Client: My target, a bacterial nucleotidyltransferase, has a hydrophobic patch bordered by charged side chains, mostly acidic. How does an antibody Fv cover the patch while accommodating those charges?

Target: MGKREIFQYIRENKPELEERFAVGKLGLFGSFVREEETAGSDIDLLVSFRREIDLFHFLELKNFLEDHLGKEVDLVMESALKPEIGKRILSEVEYV

Starting Fv: VH: QVQLQESGPGLVKPSQTLSLTCSFSGFSATDPVSGVGWIRQPSGKGLEWLAYIRGDDKEYYNPSLKSRLTISKDTSKNQVSLKITSVTAADTAVYFCARGLYEGFDYWGQGTLVTVSS VL: DIQMTQSTSSLSASVGDRVTITCRASQRISGKLAWYQQKPGKAVKLLIYYTSILLSGVPSRFSGSGSGTDYTLTISSLQQEDFATYFCQQTYRAPLTFGQGTKLEIK

Predicted structure:
Amino acid sequence: MGKREIFQYIRENKPELEERFAVGKLGLFGSFVREEETAGSDIDLLVSFRREIDLFHFLELKNFLEDHLGKEVDLVMESALKPEIGKRILSEVEYV
Amino acid sequence: QVQLQESGPGLVKPSQTLSLTCSFSGFSATDPVSGVGWIRQPSGKGLEWLAYIRGDDKEYYNPSLKSRLTISKDTSKNQVSLKITSVTAADTAVYFCARGLYEGFDYWGQGTLVTVSS
Amino acid sequence: DIQMTQSTSSLSASVGDRVTITCRASQRISGKLAWYQQKPGKAVKLLIYYTSILLSGVPSRFSGSGSGTDYTLTISSLQQEDFATYFCQQTYRAPLTFGQGTKLEIK
């Protein structure tokens, strides 16, 4: 599974992600977006939500994505980006 | 503005069921963006998460205690309750309820001490 | 389950000192770490989430840092009101787990 398959999954399931999990934007970054991933690479996703969310909402979305993608997901909230790392992530992120 | 307060029995005998109530204000029990959790602290020890209930009624339990725990809520009273069955001295602790948002537990009650003693 | 370890249970320091409290996770938690302050007779207070983001109203002398498994809370100039017990918590995976606490005592 690579960049194209991840985008296709997210695109096909965007309505459920939006309705069930209140996802606003979801973007791929890191090794998968650069197509430099190895077998042990985590899928790095940047998320924003259309409303405030609770603690377990975030954990459930992470689990949902991992179950469907079959790999560990490092799910990062856009609002939690630090200035230095945020610049790099935002420069490479590709939204679905 | 956001406030939570625990109430409980103070003293419970071994093998009985411990019942706790969290009353809160400043947010709604049905608010889908927040939930209420229970955390306990045995004397001189760390914090242990017990259970959590979301605004949409989904329930989460610490697996180490799952068979003994029941969390519930009464939305008309803005209350969340926790029951712990078959208590032992190991359940002696201060019990806190707290509001959960994505950043963690941002508002806590002051806690209520429960002692399990024969 | 992810174990959170605060190897120091008690620290003594003077007003004005710089204090660092450490927290180690048993596995990588991707920066999903919160810090709490507990004072006797008062509600527990969330200070920091996501490693380094201060909640509104938390004094700027508090800061957080870390990555991977190793995280720290720093108080740059200790004040009398900072005498408390400090807990870390991971928010990466359920069950949510806390460190054992570090009691900060003023000399």
């Amino acid at each position: 599974m690579g960049k194209r398959e991840i985008f296709q999954y997210i695109r096909e399931n965007k309505p459920e992600l939006e309705e069930r999990f209140a996802v606003g934007k979801l973007g791929l970054f890191g090794s998968f977006v650069r197509e430099e991933e190895t077998a042990g690479s985590d899928i790095d996703l940047l998320v924003s939500f259309r409303r405030e969310i609770d603690l377990f909402h975030f954990l459930e979305l992470k689990n949902f994505l991992e179950d469907h993608l079959g790999k560990e997901v490092d799910l990062v909230m856009e609002s939690a980006l630090k200035p230095e790392i945020g610049k790099r992530i935002l420069s490479e992120v590709e939204y679905v | 503005q956001v406030q939570l307060q625990e109430s409980g029995p103070g003293l419970v005998k071994p093998s009985q069921t411990l019942s706790l109530t969290c009353s809160f204000s400043g947010f709604s029990a049905t608010d889908p963006v927040s939930g209420v959790g229970w955390i306990r602290q045995p004397s001189g020890k760390g914090l242990e998460w017990l259970a959590y209930i979301r605004g949409d009624d989904k329930e989460y339990y610490n697996p180490s205690l799952k068979s003994r725990l029941t969390i519930s809520k009464d939305t008309s009273k803005n209350q969340v309750s926790l029951k712990i069955t078959s208590v032992t001295a190991a359940d002696t602790a201060v019990y806190f309820c707290a509001r959960g948002l994505y950043e963690g537990f941002d508002y806590w009650g002051q806690g209520t001490l429960v002692t399990v003693s024969s | 389950d992810i174990q959170m370890t605060q190897s120091t249970s008690s620290l003594s320091a003077s007003v004005g000192d710089r204090v660092t409290i450490t927290c180690r996770a048993s596995q990588r938690i991707s920066g999903k770490l919160a810090w709490y302050q507990q004072k006797p007779g008062k509600a527990v207070k969330l200070l920091i989430y996501y490693t380094s983001i201060l909640l509104s109203g938390v004094p700027s002398r508090f800061s957080g840092s870390g990555s991977g498994t190793d995280y720290t809370l720093t108080i740059s100039s200790l004040q009398q009101e900072d005498f408390a017990t400090y807990f870390c918590q991971q928010t990466y995976r359920a069950p949510l787990t806390f460190g054992q606490g570090t009691k900060l005592e003023i000399k």

Consultant: We can compare each variant with the baseline, the best design so far. Both the structures and the binding verdicts are computed, not measured. Numbering runs sequentially along each chain rather than by an antibody scheme. The target's patch includes Leu55, Phe56 and Phe58, with Asp54, Glu60, Glu72 and Asp74 around it.

Client: Heavy-chain Tyr60, in CDR-H2, rests against target Phe56 and Glu60 and hydrogen-bonds to the latter. Is phenylalanine in place of Tyr60 worth synthesizing for tighter binding?

Consultant: Probably not; predicted binding looks unchanged, so the baseline stays. The ring still touches both residues, suggesting that the hydroxyl's bond adds little.

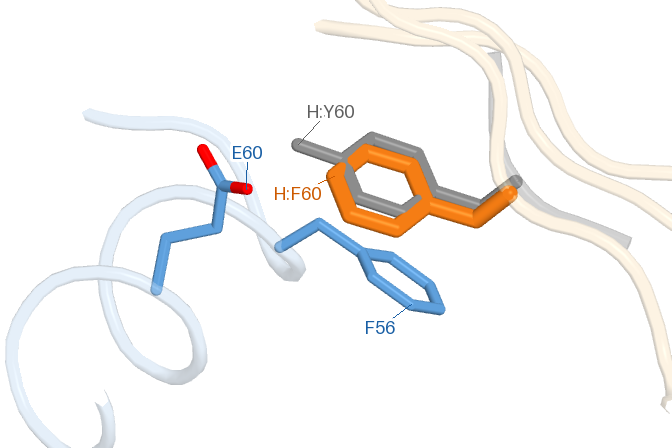
Phenylalanine (orange) in place of heavy-chain Tyr60 (gray), with target Phe56 and Glu60 in blue. Dashes in these pictures mark polar contacts in a single prediction; some don't hold up in repeat predictions, and the text doesn't count them.

Client: Heavy-chain Tyr52, also in CDR-H2, lies against target Asp54 and Phe56 and hydrogen-bonds to Asp54. Is leucine in place of Tyr52 expected to increase affinity?

Consultant: No; a decrease is expected, and tyrosine stays. Leucine reaches Phe56 but gives up both interactions with Asp54, which probably explains the drop.

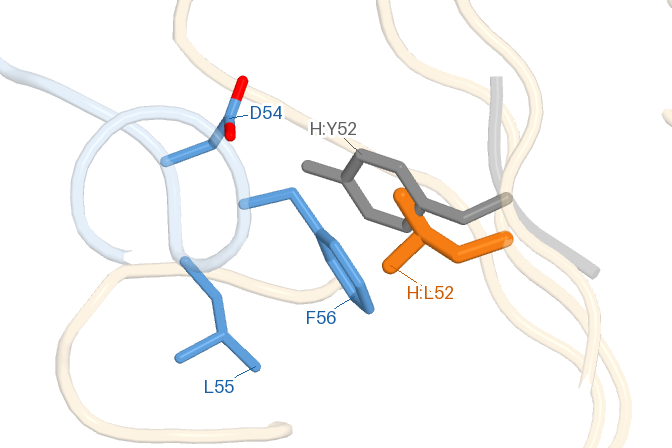
Leucine in place of heavy-chain Tyr52, with target Asp54, Leu55 and Phe56.

Client: Light-chain Lys32, in CDR-L1, touches target Phe58, forms a salt bridge with Asp74 and hydrogen-bonds to the Leu75 backbone. Good or bad for binding: arginine in place of Lys32?

Consultant: Neither, by prediction, so it is not adopted. Arginine keeps the Phe58 contact and loses both polar links, hinting that they bring little net benefit.

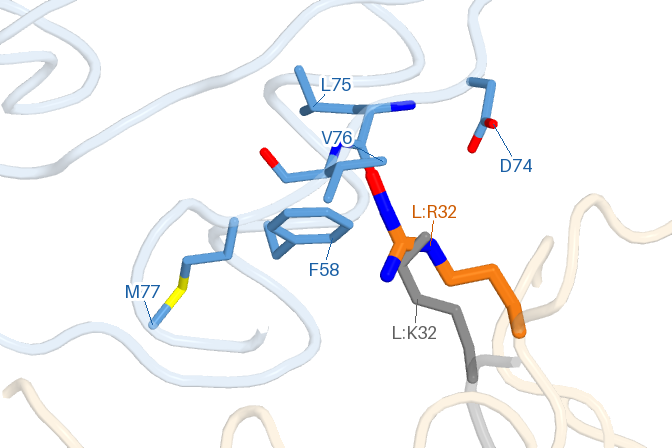
Arginine in place of light-chain Lys32, with target Phe58, Asp74 and Leu75.

Client: This round pairs tryptophan in place of heavy-chain Tyr52, the partner of target Asp54 and Phe56, with serine in place of light-chain Thr51, a CDR-L2 residue without steady target contact. Is the variant a weaker or stronger partner?

Consultant: Weaker, it appears from the prediction, and neither mutation is kept. Serine makes no steady contact either. Tryptophan touches both target residues but lacks the hydrogen bond, and heavy-chain Phe105 loses contact with target Leu55. The larger ring may fit poorly, though neither mutation is tested alone.

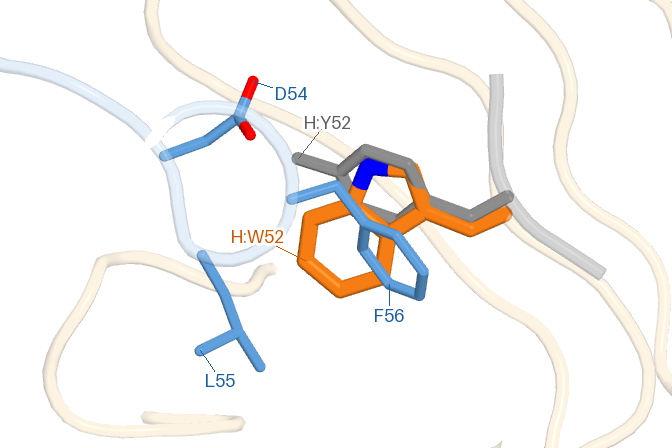
Tryptophan in place of heavy-chain Tyr52, with target Asp54, Leu55 and Phe56.

Client: Heavy-chain Ser34, in CDR-H1, only grazes target Asp54. Should glutamate in place of Ser34 be considered a downgrade from the baseline?

Consultant: Yes, a predicted downgrade, so serine stays. Glutamate also just brushes Asp54, while heavy-chain Arg54 loses its hydrogen bond to target His57. Repulsion between the neighboring carboxylates is a plausible cause.

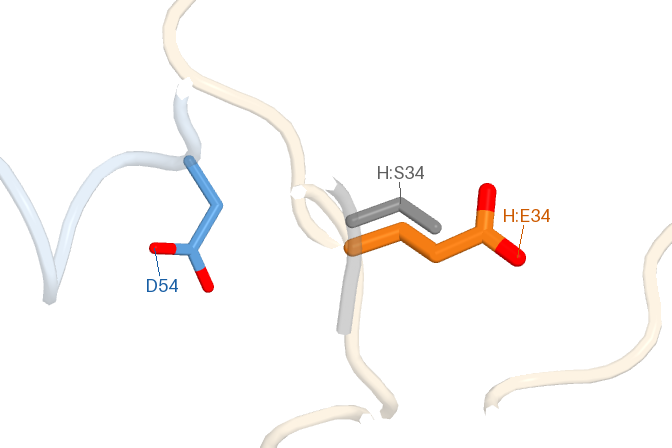
Glutamate in place of heavy-chain Ser34, with target Asp54.

Client: Consider aspartate in place of heavy-chain Tyr52, whose ring meets target Asp54 and Phe56. Does this variant lose affinity?

Consultant: Yes, a great deal of predicted affinity is lost, and it is set aside. The complex is too uncertain for new contacts to be described. Presumably, removing the ring and hydroxyl is made worse by putting a negative charge beside Asp54.

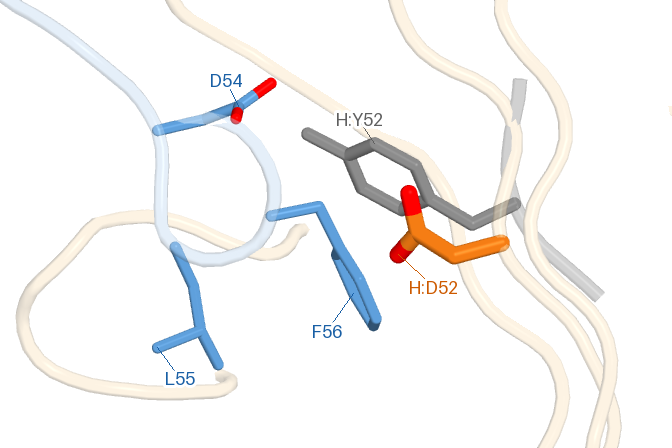
Aspartate in place of heavy-chain Tyr52, with target Asp54, Leu55 and Phe56.

Client: Heavy-chain Val33, in CDR-H1, leans on target Glu52. Is glycine in place of Val33 worth synthesizing for tighter binding?

Consultant: Yes, likely worth it: predicted binding improves, and this becomes the baseline. Glycine only skims target residues Arg51 to Asp54. However, heavy-chain Pro32 now meets target Arg51 and forms a backbone hydrogen bond with it, and heavy-chain Tyr52 bonds to the target's Leu55 backbone, although light-chain Lys32 loses its salt bridge. A smaller, more flexible residue may let the loop settle closer.

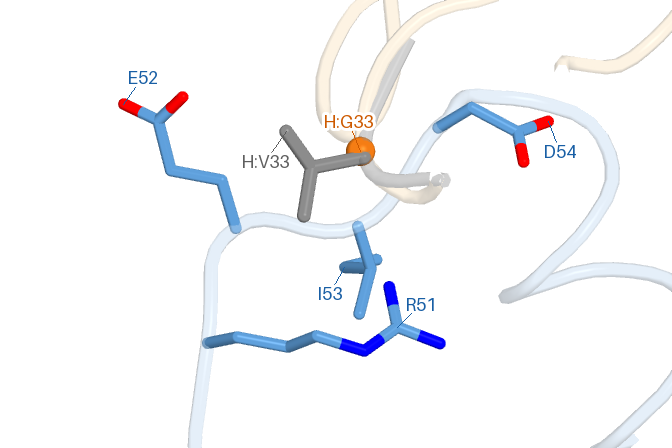
Glycine in place of heavy-chain Val33, with target Arg51, Glu52, Ile53 and Asp54.

Client: On this baseline, heavy-chain Tyr60 still touches target Phe56 and bonds to Glu60. Is phenylalanine in place of Tyr60 expected to increase affinity here?

Consultant: No; no change is expected, and the baseline holds. Again the ring keeps both contacts, and the hydrogen bond seems dispensable.

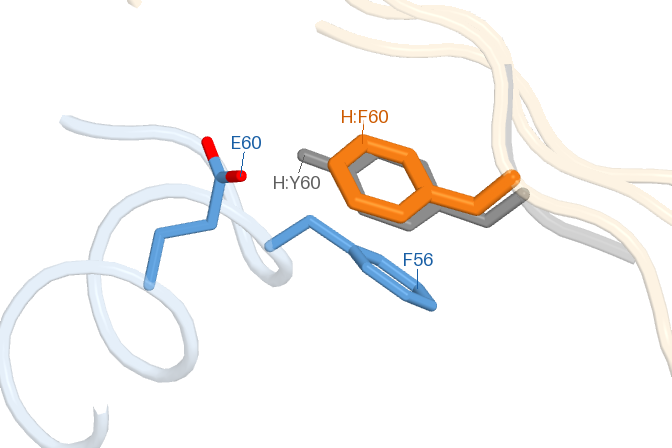
Phenylalanine in place of heavy-chain Tyr60, with target Phe56 and Glu60.

Client: Light-chain Ala94, in CDR-L3, scarcely reaches target Phe56. Good or bad for binding: leucine in place of Ala94, together with phenylalanine in place of heavy-chain Tyr60?

Consultant: Good, as modelled, and both mutations enter the baseline. Leucine nestles against target Phe56 and Leu59, while phenylalanine keeps the ring contacts. In the heavy chain, Leu101 gains a backbone hydrogen bond with target Leu55, Tyr102 reaches target Phe58 and Phe105 reaches target Phe56, although the recently gained bonds from Pro32 and Tyr52 disappear. Since phenylalanine alone is neutral, leucine probably drives the gain by covering more of the hydrophobic patch.

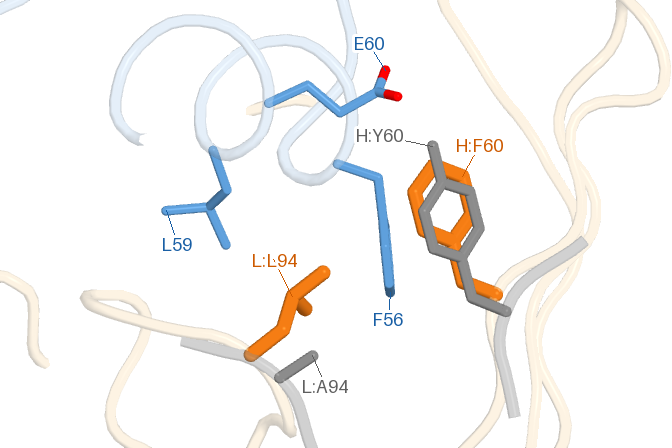
Phenylalanine in place of heavy-chain Tyr60 and leucine in place of light-chain Ala94, with target Phe56, Leu59 and Glu60.

Client: In the current baseline, light-chain Lys32 touches target Phe58 and again has both polar links, to Asp74 and the Leu75 backbone. Does methionine in place of Lys32 make a weaker or stronger partner?

Consultant: Stronger, the prediction suggests, and it is carried forward. Methionine keeps only the Phe58 contact, while light-chain Ser30 gains a hydrogen bond to target Asp74 and light-chain Tyr92 settles against target Glu72. Arginine also drops the polar links but gains no predicted affinity, so the benefit may come from avoiding a partly buried charge beside Phe58.

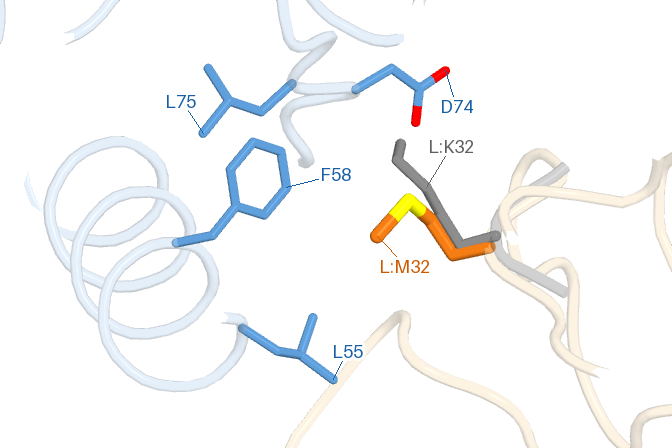
Methionine in place of light-chain Lys32, with target Leu55, Phe58, Asp74 and Leu75.

Client: Heavy-chain Leu101, in CDR-H3, bonds backbone to backbone with target Leu55. Should serine in place of Leu101 count as a downgrade?

Consultant: No, essentially a lateral move in predicted binding, so leucine remains. Serine makes the same bond, which presumably needs little from the side chain.

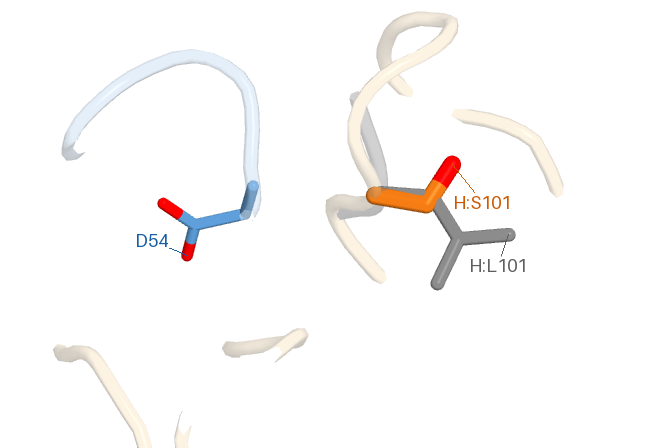
Serine in place of heavy-chain Leu101, with target Asp54.

Client: Heavy-chain Tyr102, in CDR-H3, contacts target Asp54, Phe58 and Met77. Light-chain Tyr92, in CDR-L3, lies against target Lys62 and Glu72 and hydrogen-bonds to Glu72. With histidine in place of Tyr102 and arginine in place of Tyr92, does the variant lose affinity?

Consultant: Yes, the predicted loss is large, and both tyrosines stay. Histidine touches target Ile53, Asp54 and Met77 and makes a backbone bond with Ile53, but leaves Phe58. Arginine forms salt bridges with target Glu66 and Glu72, yet presses against the positively charged Lys62. Other contacts vanish, including heavy-chain Phe105 with target Phe56 and light-chain Arg93 with target Glu66. Repulsion and lost aromatic packing may both matter, but this round cannot separate the mutations.

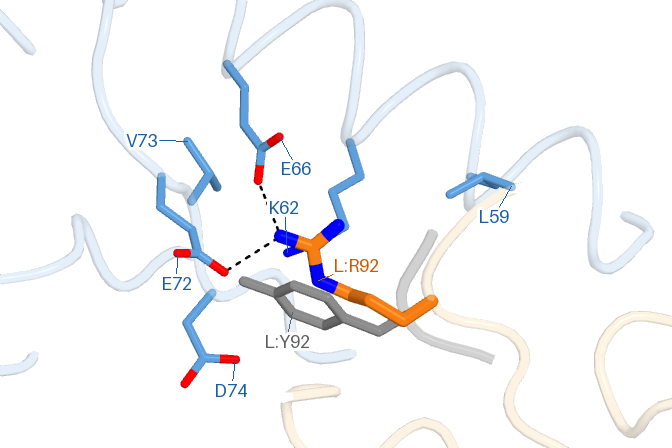
Arginine in place of light-chain Tyr92, with target Lys62, Glu66 and Glu72.

Client: Heavy-chain Gly100, in CDR-H3, just brushes target Asp54. Is serine in place of Gly100, plus serine in place of its backbone-bonding neighbor Leu101, worth synthesizing for tighter binding?

Consultant: Probably not; computed binding looks unchanged, and neither is kept. The new Ser100 only grazes target Asp54, Leu55 and Phe56, and Ser101 preserves the backbone bond, so little seems gained or lost.

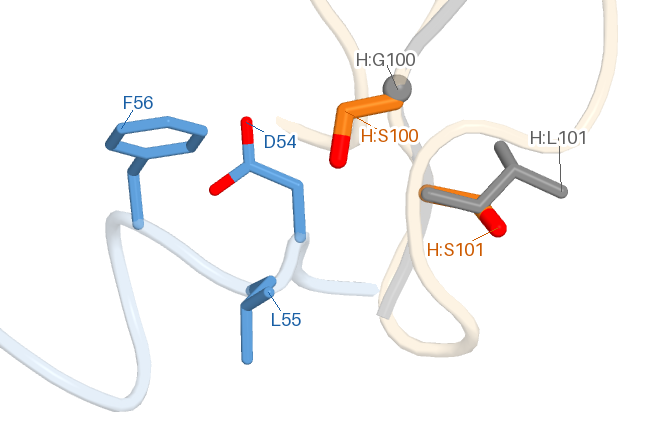
Serines in place of heavy-chain Gly100 and Leu101, with target Asp54, Leu55 and Phe56.

Client: Take serine in place of heavy-chain Gly100 again, with phenylalanine in place of heavy-chain Tyr102, the ring against target Asp54, Phe58 and Met77. Is that expected to increase affinity?

Consultant: No; no change is expected, and the baseline stands. Serine remains peripheral. Phenylalanine keeps those contacts and adds target Ile53, while light-chain Tyr50 bonds to the target's Met77 backbone. The hydroxyl at heavy-chain position 102 appears unnecessary.

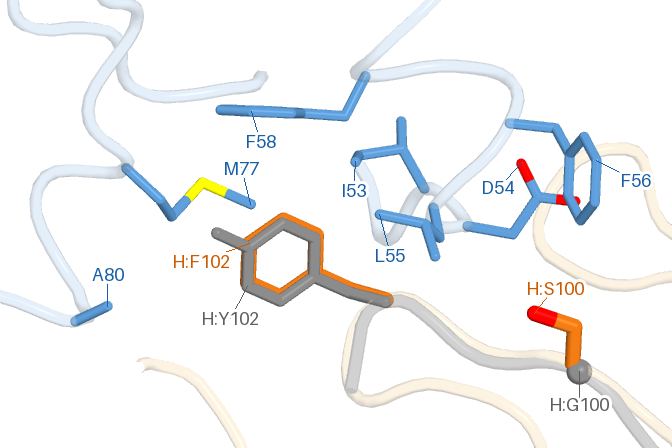
Serine in place of heavy-chain Gly100 and phenylalanine in place of heavy-chain Tyr102, with target Ile53, Asp54, Phe58 and Met77.

Client: Light-chain Arg28, in CDR-L1, forms salt bridges with target Asp42 and Asp74. Good or bad for binding: asparagine in place of Arg28?

Consultant: Neither good nor bad, as predicted, so arginine remains. Asparagine hardly reaches Asp42, and both bridges go. They may be exposed enough for water to replace them cheaply.

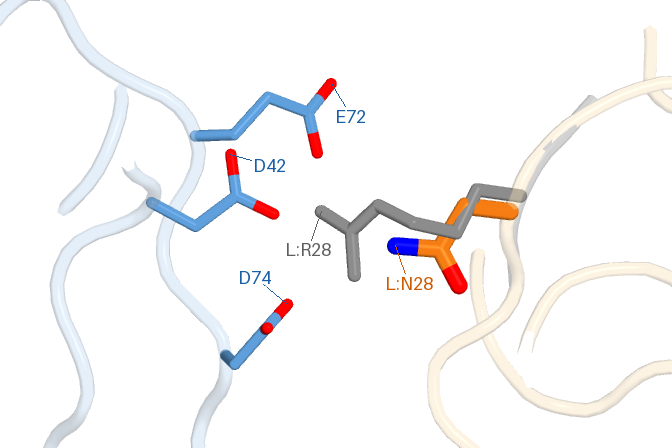
Asparagine in place of light-chain Arg28, with target Asp42, Glu72 and Asp74.

Client: Light-chain Leu96, in CDR-L3, sits against target Leu55 and Phe56. Does valine in place of Leu96 make a weaker or stronger partner?

Consultant: Apparently neither, in the prediction, and leucine stays. Valine only skims target Leu55, Phe56 and Leu59. The contacts do not explain why the looser packing is tolerated.

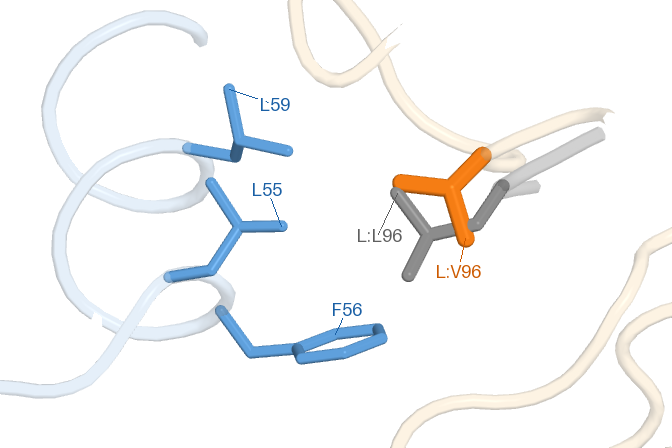
Valine in place of light-chain Leu96, with target Leu55, Phe56 and Leu59.

Client: Which design ranks highest overall?

Consultant: The one with heavy-chain Gly33 and Phe60 and light-chain Met32 and Leu94. It is predicted to bind far better than the start, with a confidently modelled interface.

Its sequence: VH: QVQLQESGPGLVKPSQTLSLTCSFSGFSATDPGSGVGWIRQPSGKGLEWLAYIRGDDKEFYNPSLKSRLTISKDTSKNQVSLKITSVTAADTAVYFCARGLYEGFDYWGQGTLVTVSS VL: DIQMTQSTSSLSASVGDRVTITCRASQRISGMLAWYQQKPGKAVKLLIYYTSILLSGVPSRFSGSGSGTDYTLTISSLQQEDFATYFCQQTYRLPLTFGQGTKLEIK

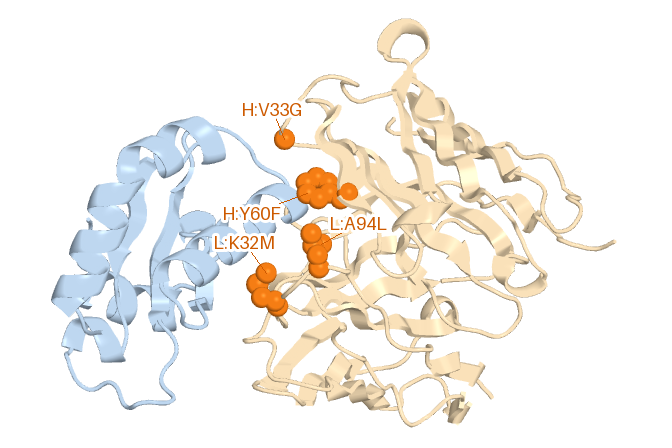
The whole final complex, with the target in pale blue, the binder in pale orange and the side chains that differ from the start as orange spheres.

Client: So what does this target want from a binder?

Consultant: The predictions favor nonpolar cover for the target's Leu55, Phe56, Phe58 and Leu59. That means leucine at light-chain 94 and methionine at light-chain 32, alongside rings at heavy-chain 60 and 102, where tyrosine or phenylalanine appears to serve. Along the target's Arg51 to Leu55 stretch, they favor glycine at heavy-chain 33 and tyrosine at heavy-chain 52, which supplies both packing and a hydrogen bond. Heavy-chain 101 makes its backbone bond with either leucine or serine.

They disfavor acidic residues near target Asp54 and, with less certainty about the cause, arginine at light-chain 92 combined with histidine at heavy-chain 102. Salt bridges to target Asp42 and Asp74 look dispensable, so the predicted priority is to cover the hydrophobic patch without setting like charges side by side.